The target is a 4'-phosphopantetheinyl transferase superfamily protein from Agrococcus.

Target sequence: MSAVEPADLDVDARWLPAETTTTDALRMLGAMAAGHACPRCGSDEHGMPWARSRHGRLAASAARSGGRLLIATRAAELGTIGVDVEGADVVLDASVVLHDDELDSPLAGDLAWAWTAKEAIVKHLGSGLRTEPASIRIRDFAVHRIPAPPGMVAALCTGAARAR

Starting minibinder: MRLSSALREELREFVRELYEEFEEEKNSGDDSRDRRYQWEILEKALEFAKEKGEEDSEELREELEEIIEEFFGFEF

Here is the predicted structure of the unmutated complex.
Amino acid sequence: MSAVEPADLDVDARWLPAETTTTDALRMLGAMAAGHACPRCGSDEHGMPWARSRHGRLAASAARSGGRLLIATRAAELGTIGVDVEGADVVLDASVVLHDDELDSPLAGDLAWAWTAKEAIVKHLGSGLRTEPASIRIRDFAVHRIPAPPGMVAALCTGAARAR
Amino acid sequence: MRLSSALREELREFVRELYEEFEEEKNSGDDSRDRRYQWEILEKALEFAKEKGEEDSEELREELEEIIEEFFGFEF
């Protein structure tokens, strides 16, 4: 699958060293305030990252793999986003990753992508561990492969898929 | 229905033991690997809870998620 540039989706995405905290990354990108919010319990101790810039609120998502941090933001009025990154050679069990409807699809031959896409979807949803990857159909979401460092796969989810 | 305090503490101790076992082996700075591990712990904790008479439910999953996040932190 061809990668989509985040800017074409109105998303600002950056790669930073993995030791950079999400809050520090957001501030380095110009956020005036940043934190986390749990959509289920309202805690600021966990959940989805957020930021506020001089131009308004930002939706944010972060993921780390292979010594790299992927940080992404967009204007909050466009909705939440989710990102994930994974090593392309990760070993995965298809029964953990795939929805029953996906077992006979090309996703069965690309589990690293399928997993990464589903984790990005879960992050967009903000559901934590309550939404199992195998319960998700990738086709139901606007999730895209984005450019990643060699040996990695990265995904960006911007919402639900449009009806076809 | 909420878990009894005794059962919640049993679940917390169960999760703590799994976390400590994997903490010694996990690679730092890999959220995706940590996420896969969190899913594994959740699955095992749900089975443990079932053996204690608690069926899988949204309420049980919320309790377990809180317990797991206590050890792993808060970003997902």

Every structure and effect here comes from computed predictions, not from measurement.

## Variant 1

We begin with three swaps in the binder, D31E/W39Y/E75N. D31 and E75 both form salt bridges with the target's R64, while W39, on helix 2, sits among target W115, L129 and P133 and hydrogen-bonds to E119.

The combination is predicted to be neutral, so the starting design remains the template, our best so far. Both bridges to R64 disappear, but tyrosine keeps much of the tryptophan's packing and its hydrogen bond, which may explain the even result.

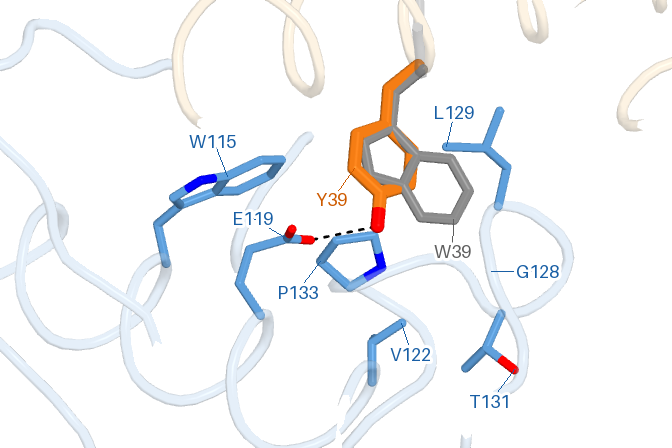
W39Y near target W115, E119, L129 and P133, with the old side chain gray, the new one orange and target residues blue. The close-ups each come from a single predicted structure, whose polar contacts are dashed; the description keeps to bonds found in a majority of the models.

## Variant 2

Next comes G29F/E66F/E75N/F76Y. G29 only grazes the target and E66 makes no lasting contact. E75 reaches target T22, H36 and R64, and F76 lies against G47, M48 and G128.

This variant is expected to be a stronger binder, and it becomes the template. F29 now covers target A18 and E19, F66 meets R40, and Y76 extends to P39 and G126. The added aromatic packing plausibly outweighs the polar contacts that N75 gives up.

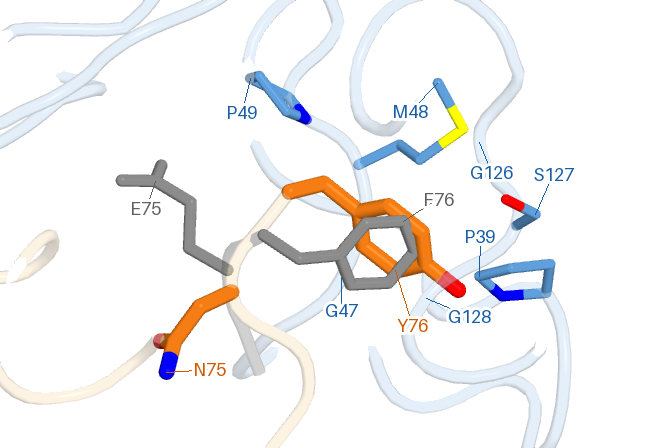
F76Y/E75N with target P39, G47, M48, G126 and G128.

## Variant 3

Now consider D31Y/R35Y/E43M/Y76M. D31 pairs with target R64, and R35 with E119. E43 has no regular partner, while Y76 rests on the target's glycine-rich loop surface.

These swaps are predicted to diminish binding sharply, and we keep the template. The binder can no longer be placed reliably, so we have no new contacts to read. Removing two charge pairs is one likely cause.

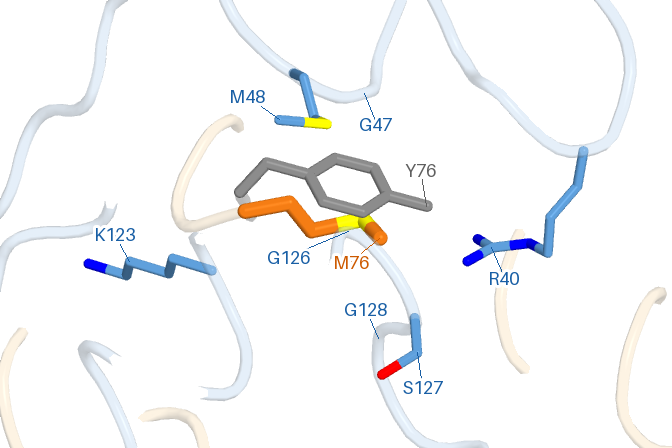
Y76M beside target G47, M48, G126 and G128.

## Variant 4

In S32T/R36Q/Q38S/Y76V, every swap falls at the interface. S32 hydrogen-bonds to target R64, D84 and V85, R36 bridges to E86, Q38 touches L129, and Y76 spans the loops around G47 and G128.

We get a design predicted to bind much worse, with no trustworthy bound arrangement. The lost charge at 36 and the lost ring at 76 are reasonable suspects, though we cannot separate them from the other swaps.

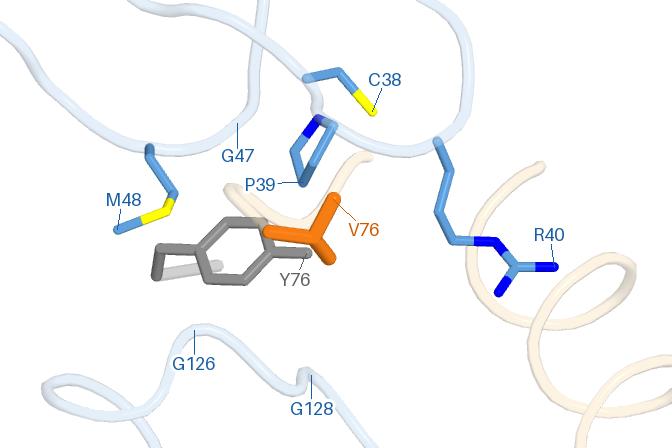
Y76V, laid onto the template's pose, near target P39, G47, M48 and G128.

## Variant 5

R35E/R36E/L42I stays within helix 2. The two arginines pair with the target's E119 and E86, and L42 just brushes its L129.

The set is expected to hurt badly, and the binder's position becomes uncertain. Putting glutamates opposite glutamates probably turns attraction into repulsion.

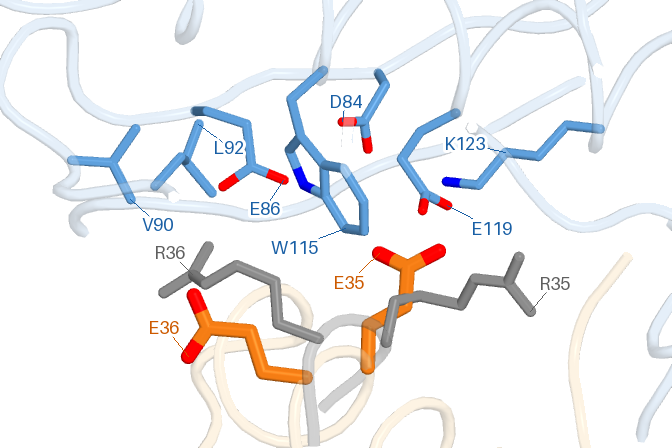
R35E/R36E with target D84, E86, W115 and E119.

## Variant 6

Here is a single swap, D31V. The aspartate holds target R64 through a salt bridge, packing and a hydrogen bond between backbones.

On its own, this is predicted to be strongly deleterious, leaving no dependable pose. Losing the bridge may not be the whole story, since E31 also lost it in the neutral first variant. Valine also removes the negative charge and branches close to the backbone, which may suit this end of the helix poorly.

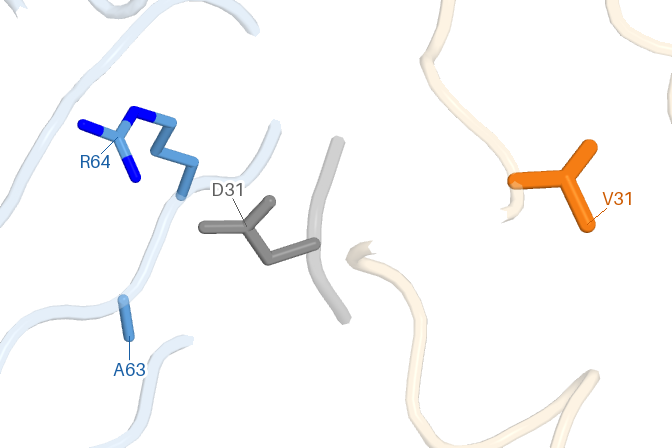
D31V, laid onto the template's pose, beside target A63 and R64.

## Variant 7

Take R36F/E62Y/E65Q/F74H. R36 pairs with target E86 and leans on V90 and W115. E62 hydrogen-bonds to target R40, E65 bridges to R40 and R130, and F74 skims H46 and G47.

The result is expected to be a far weaker binder. Its placement is unresolved, so contacts cannot tell us why, although it shares the loss of R36 with variants 4 and 5.

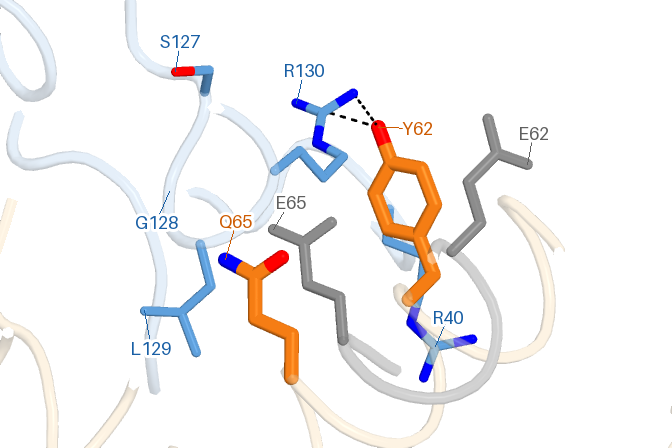
E65Q/E62Y near target R40, L129 and R130.

## Variant 8

What about Q38D alone? This helix 2 glutamine lies against the target's L129.

The swap is predicted to diminish binding greatly, and no clear pose emerges. Aspartate is shorter, charged and less comfortable in a helix, so it is probably a poor neighbor for that leucine.

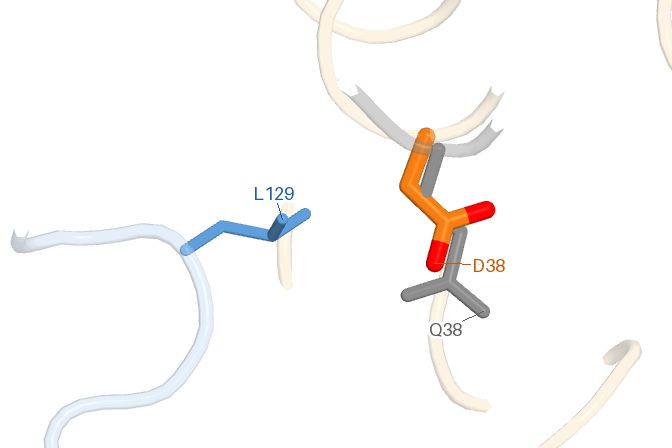
Q38D next to target L129.

## Variant 9

E65A trims a side chain on helix 3. The glutamate forms salt bridges with target R40 and R130 and hydrogen-bonds to the backbone of L129 and R130.

Alanine is predicted to be beneficial, and it joins the template. It simply rests against target L129, so contacts alone do not explain the gain. Perhaps stripping water from the glutamate costs more than its bonds repay. A well-connected residue can still be worth replacing.

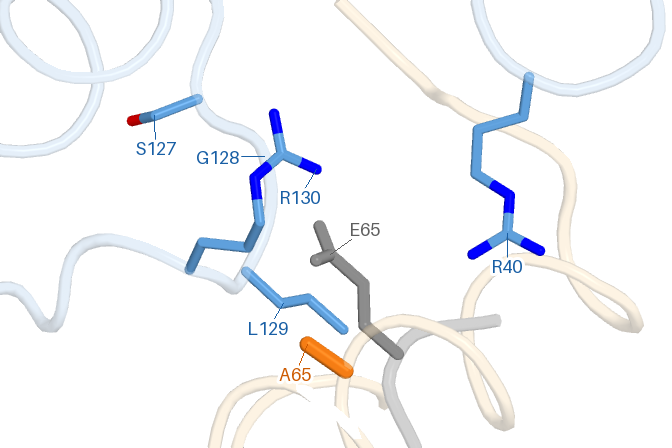
E65A with target R40, L129 and R130.

## Variant 10

We move to F29Y/R36I/I68L/F74D. F29 covers target A18 and E19, R36 pairs with E86, and I68 touches L129. F74 lies on target P39 and G128, its backbone bonded to G47.

Together the swaps are expected to hurt severely, and the docking becomes unreliable. Possible causes are the loss of R36 again and a charge replacing the nonpolar ring at 74.

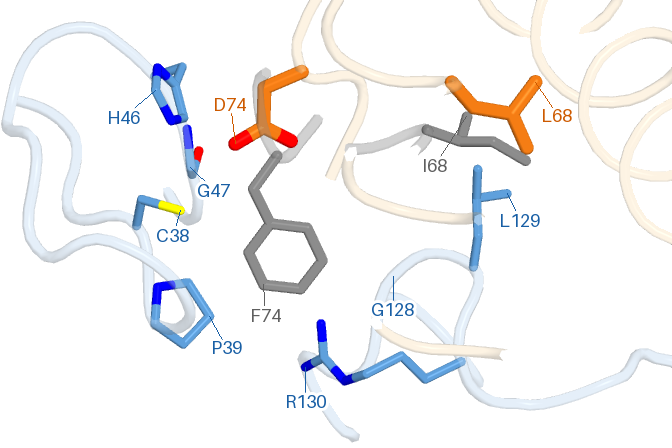
F74D/I68L near target P39, G47, G128 and L129.

## Variant 11

Q38M/W39Y/L46F returns us to helix 2. Q38 and W39 both contact target L129, W39 also reaches W115, E119 and P133, and L46 has no persistent contact.

This trio is predicted to boost binding and is carried forward. M38 lies against target L129, Y39 keeps the hydrogen bond to E119, and F46 stays off the interface. A nonpolar partner for the leucine would fit the Q38D result, but no swap is isolated here.

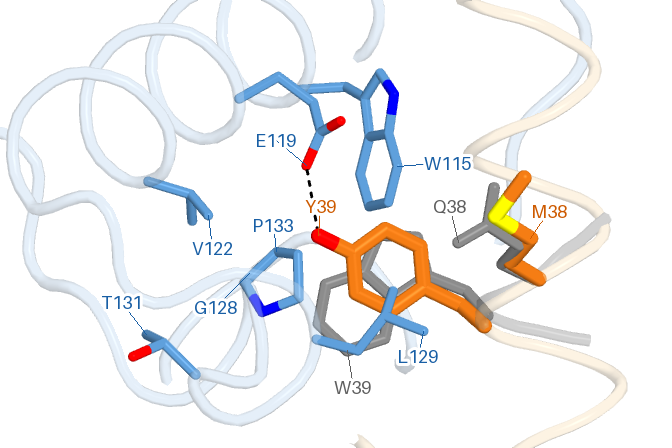
W39Y/Q38M among target W115, E119, L129 and P133.

## Variant 12

Y39Q/F74L/N75L/Y76S alters helix 2 and the tail. Y39 hydrogen-bonds to target E119, all three tail residues bond to the backbone of G47, and both tail rings lie against G128.

The variant is predicted to bind far worse. Q39 keeps some packing but loses the bond to target E119. L75 shifts to target C38 and P39, while L74 and S76 hardly make contact. With the G47 bonds gone, the tail seems to have lost its anchor.

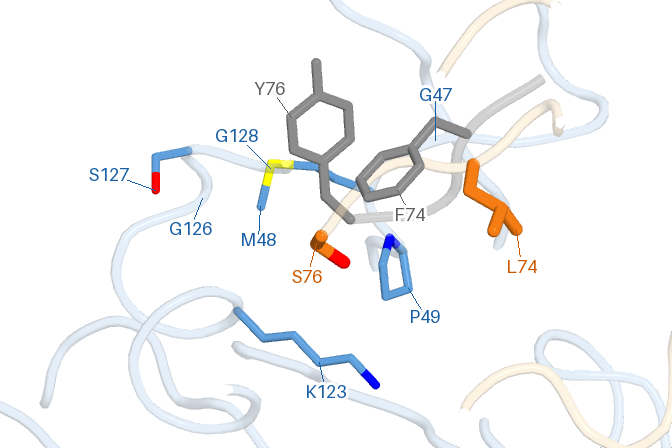
Y76S/F74L with target G47, M48, P49 and G128.

## Variant 13

Now we have S32A/G73M/F74M. S32 hydrogen-bonds to target R64, D84 and V85, G73 grazes H46, and F74 contacts G47, G128 and L129.

These swaps are expected to help, giving us a new template. A32 retains only the backbone pairing with target R64. M73 settles against target E45 and H46, and M74 keeps the old contacts while adding a backbone hydrogen bond to H46. The gain may come from this fuller tail contact.

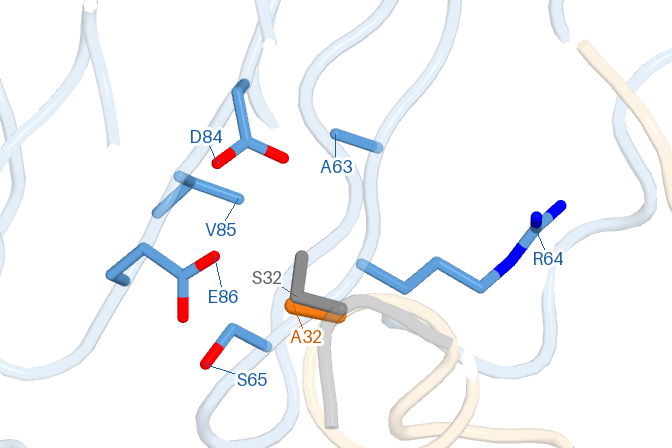
S32A beside target R64, D84 and V85.

## Variant 14

Consider D31R/R35Q/E62R/F66Y. D31 and R35 pair with target R64 and E119. On helix 3, E62 contacts target R40 and R130, and F66 leans on R40.

A much weaker binder is expected, with no well-defined pose. Both new arginines would face target arginines, so repulsion is a likely contributor, along with the lost charge at 35.

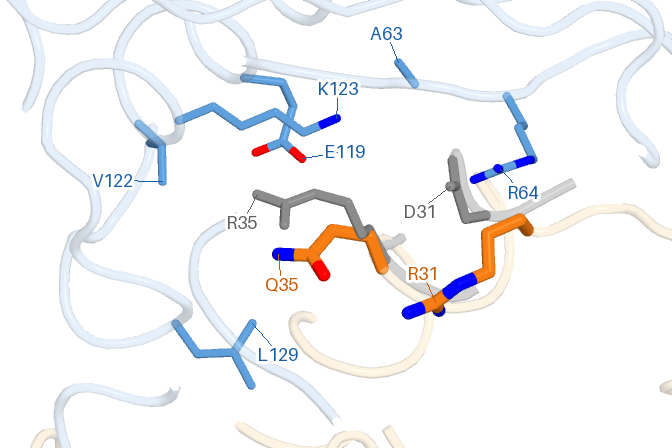
D31R/R35Q, laid onto the template's pose, near target R64, E119 and K123.

## Variant 15

R35A/R61L/E62Q/F66Y revisits the residues facing target E119, R130 and R40. It also changes R61, which hydrogen-bonds to the target backbone at L129 and R130.

This set is predicted to be highly deleterious. A35 loses the salt bridge, L61 touches target R130 without those hydrogen bonds, and Q62 scarcely reaches it. Y66 still meets target R40, so the missing polar contacts seem the likelier explanation.

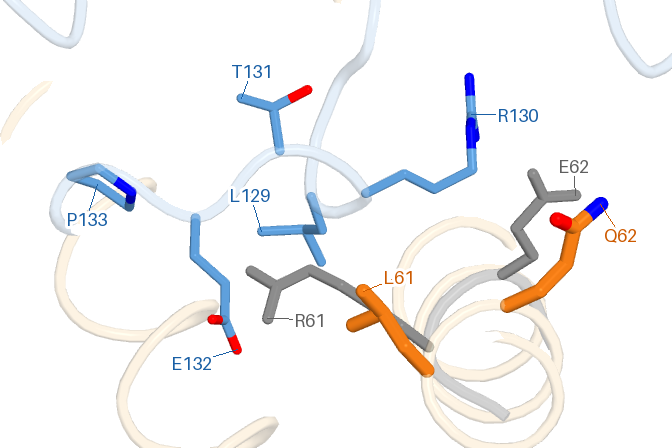
R61L/E62Q along target L129, R130 and E132.

## Variant 16

Next is E62D/F66D/I68V/N75I. E62 and F66 contact target R40, I68 touches L129, and N75 rests on H36 while bonding to the backbone of G47.

The swaps are predicted to diminish binding steeply, even though D66 gains salt bridges to target R40 and R130. I75 loses the bond to target G47, and M74 its bond to H46. The new charge pairs apparently cannot make up for a looser tail and smaller side chains on helix 3.

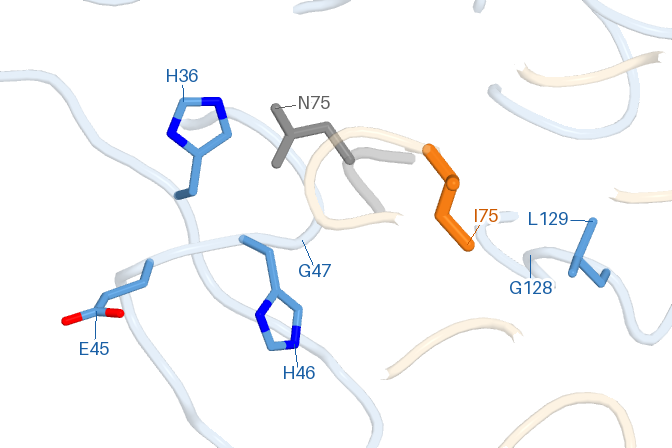
N75I near target H36, H46, G47 and G128.

## Variant 17

L18K/N27T/S28P/D56R changes helix 1 and the connecting loops. Only S28 touches the target, lightly, at R64.

This design is predicted to bind better and becomes the template. None of the new residues makes a lasting target contact, so contacts do not explain the gain. Proline might stiffen the loop leading into helix 2, but that is conjecture.

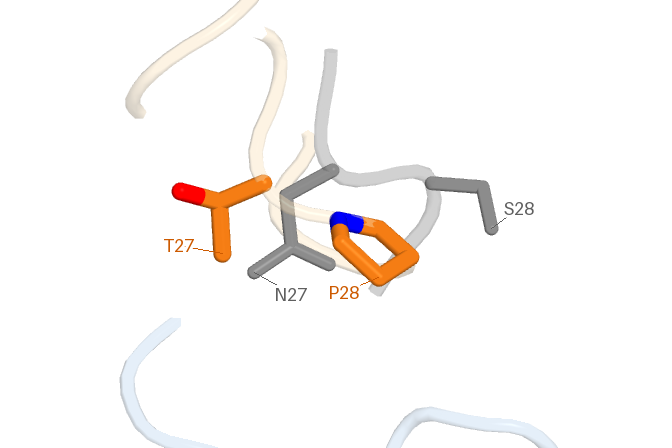
S28P/N27T, with no target residue close enough to draw.

## What the predictions favor

The best design overall is variant 17, which accumulates the swaps of variants 2, 9, 11 and 13 and is expected to be a far stronger binder than the start.

Final sequence: MRLSSALREELREFVREKYEEFEEEKTPFDDARDRRYMYEILEKAFEFAKEKGEERSEELREELAFIIEEFFMMNY

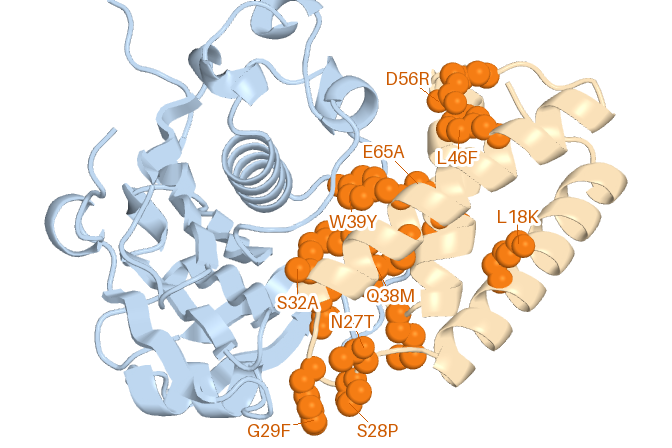
The final complex, with the target pale blue, the binder pale orange and side chains that differ from the start as orange spheres.

So what does this target want? On helix 2, the predictions favor matched charges: D31 for target R64, R35 for target E119 and R36 for target E86. Of these, only position 31 is tested alone.

Around the target's L129, they favor nonpolar side chains, namely the binder's M38, A65, I68 and M74. Position 39 suits an aromatic ring that can hydrogen-bond to target E119. On helix 3, the favored design keeps R61 bonded to the target's backbone and F66 against its R40. In the tail, it has M73 against target H46, a polar N75 and an aromatic Y76, with hydrogen bonds to target G47.

The predictions argue against valine at 31 and aspartate at 38, and prefer alanine to glutamate at 65. With less certainty, because those swaps come in groups, they also argue against removing the interface arginines, setting like charges face to face, or giving up the ring at 76.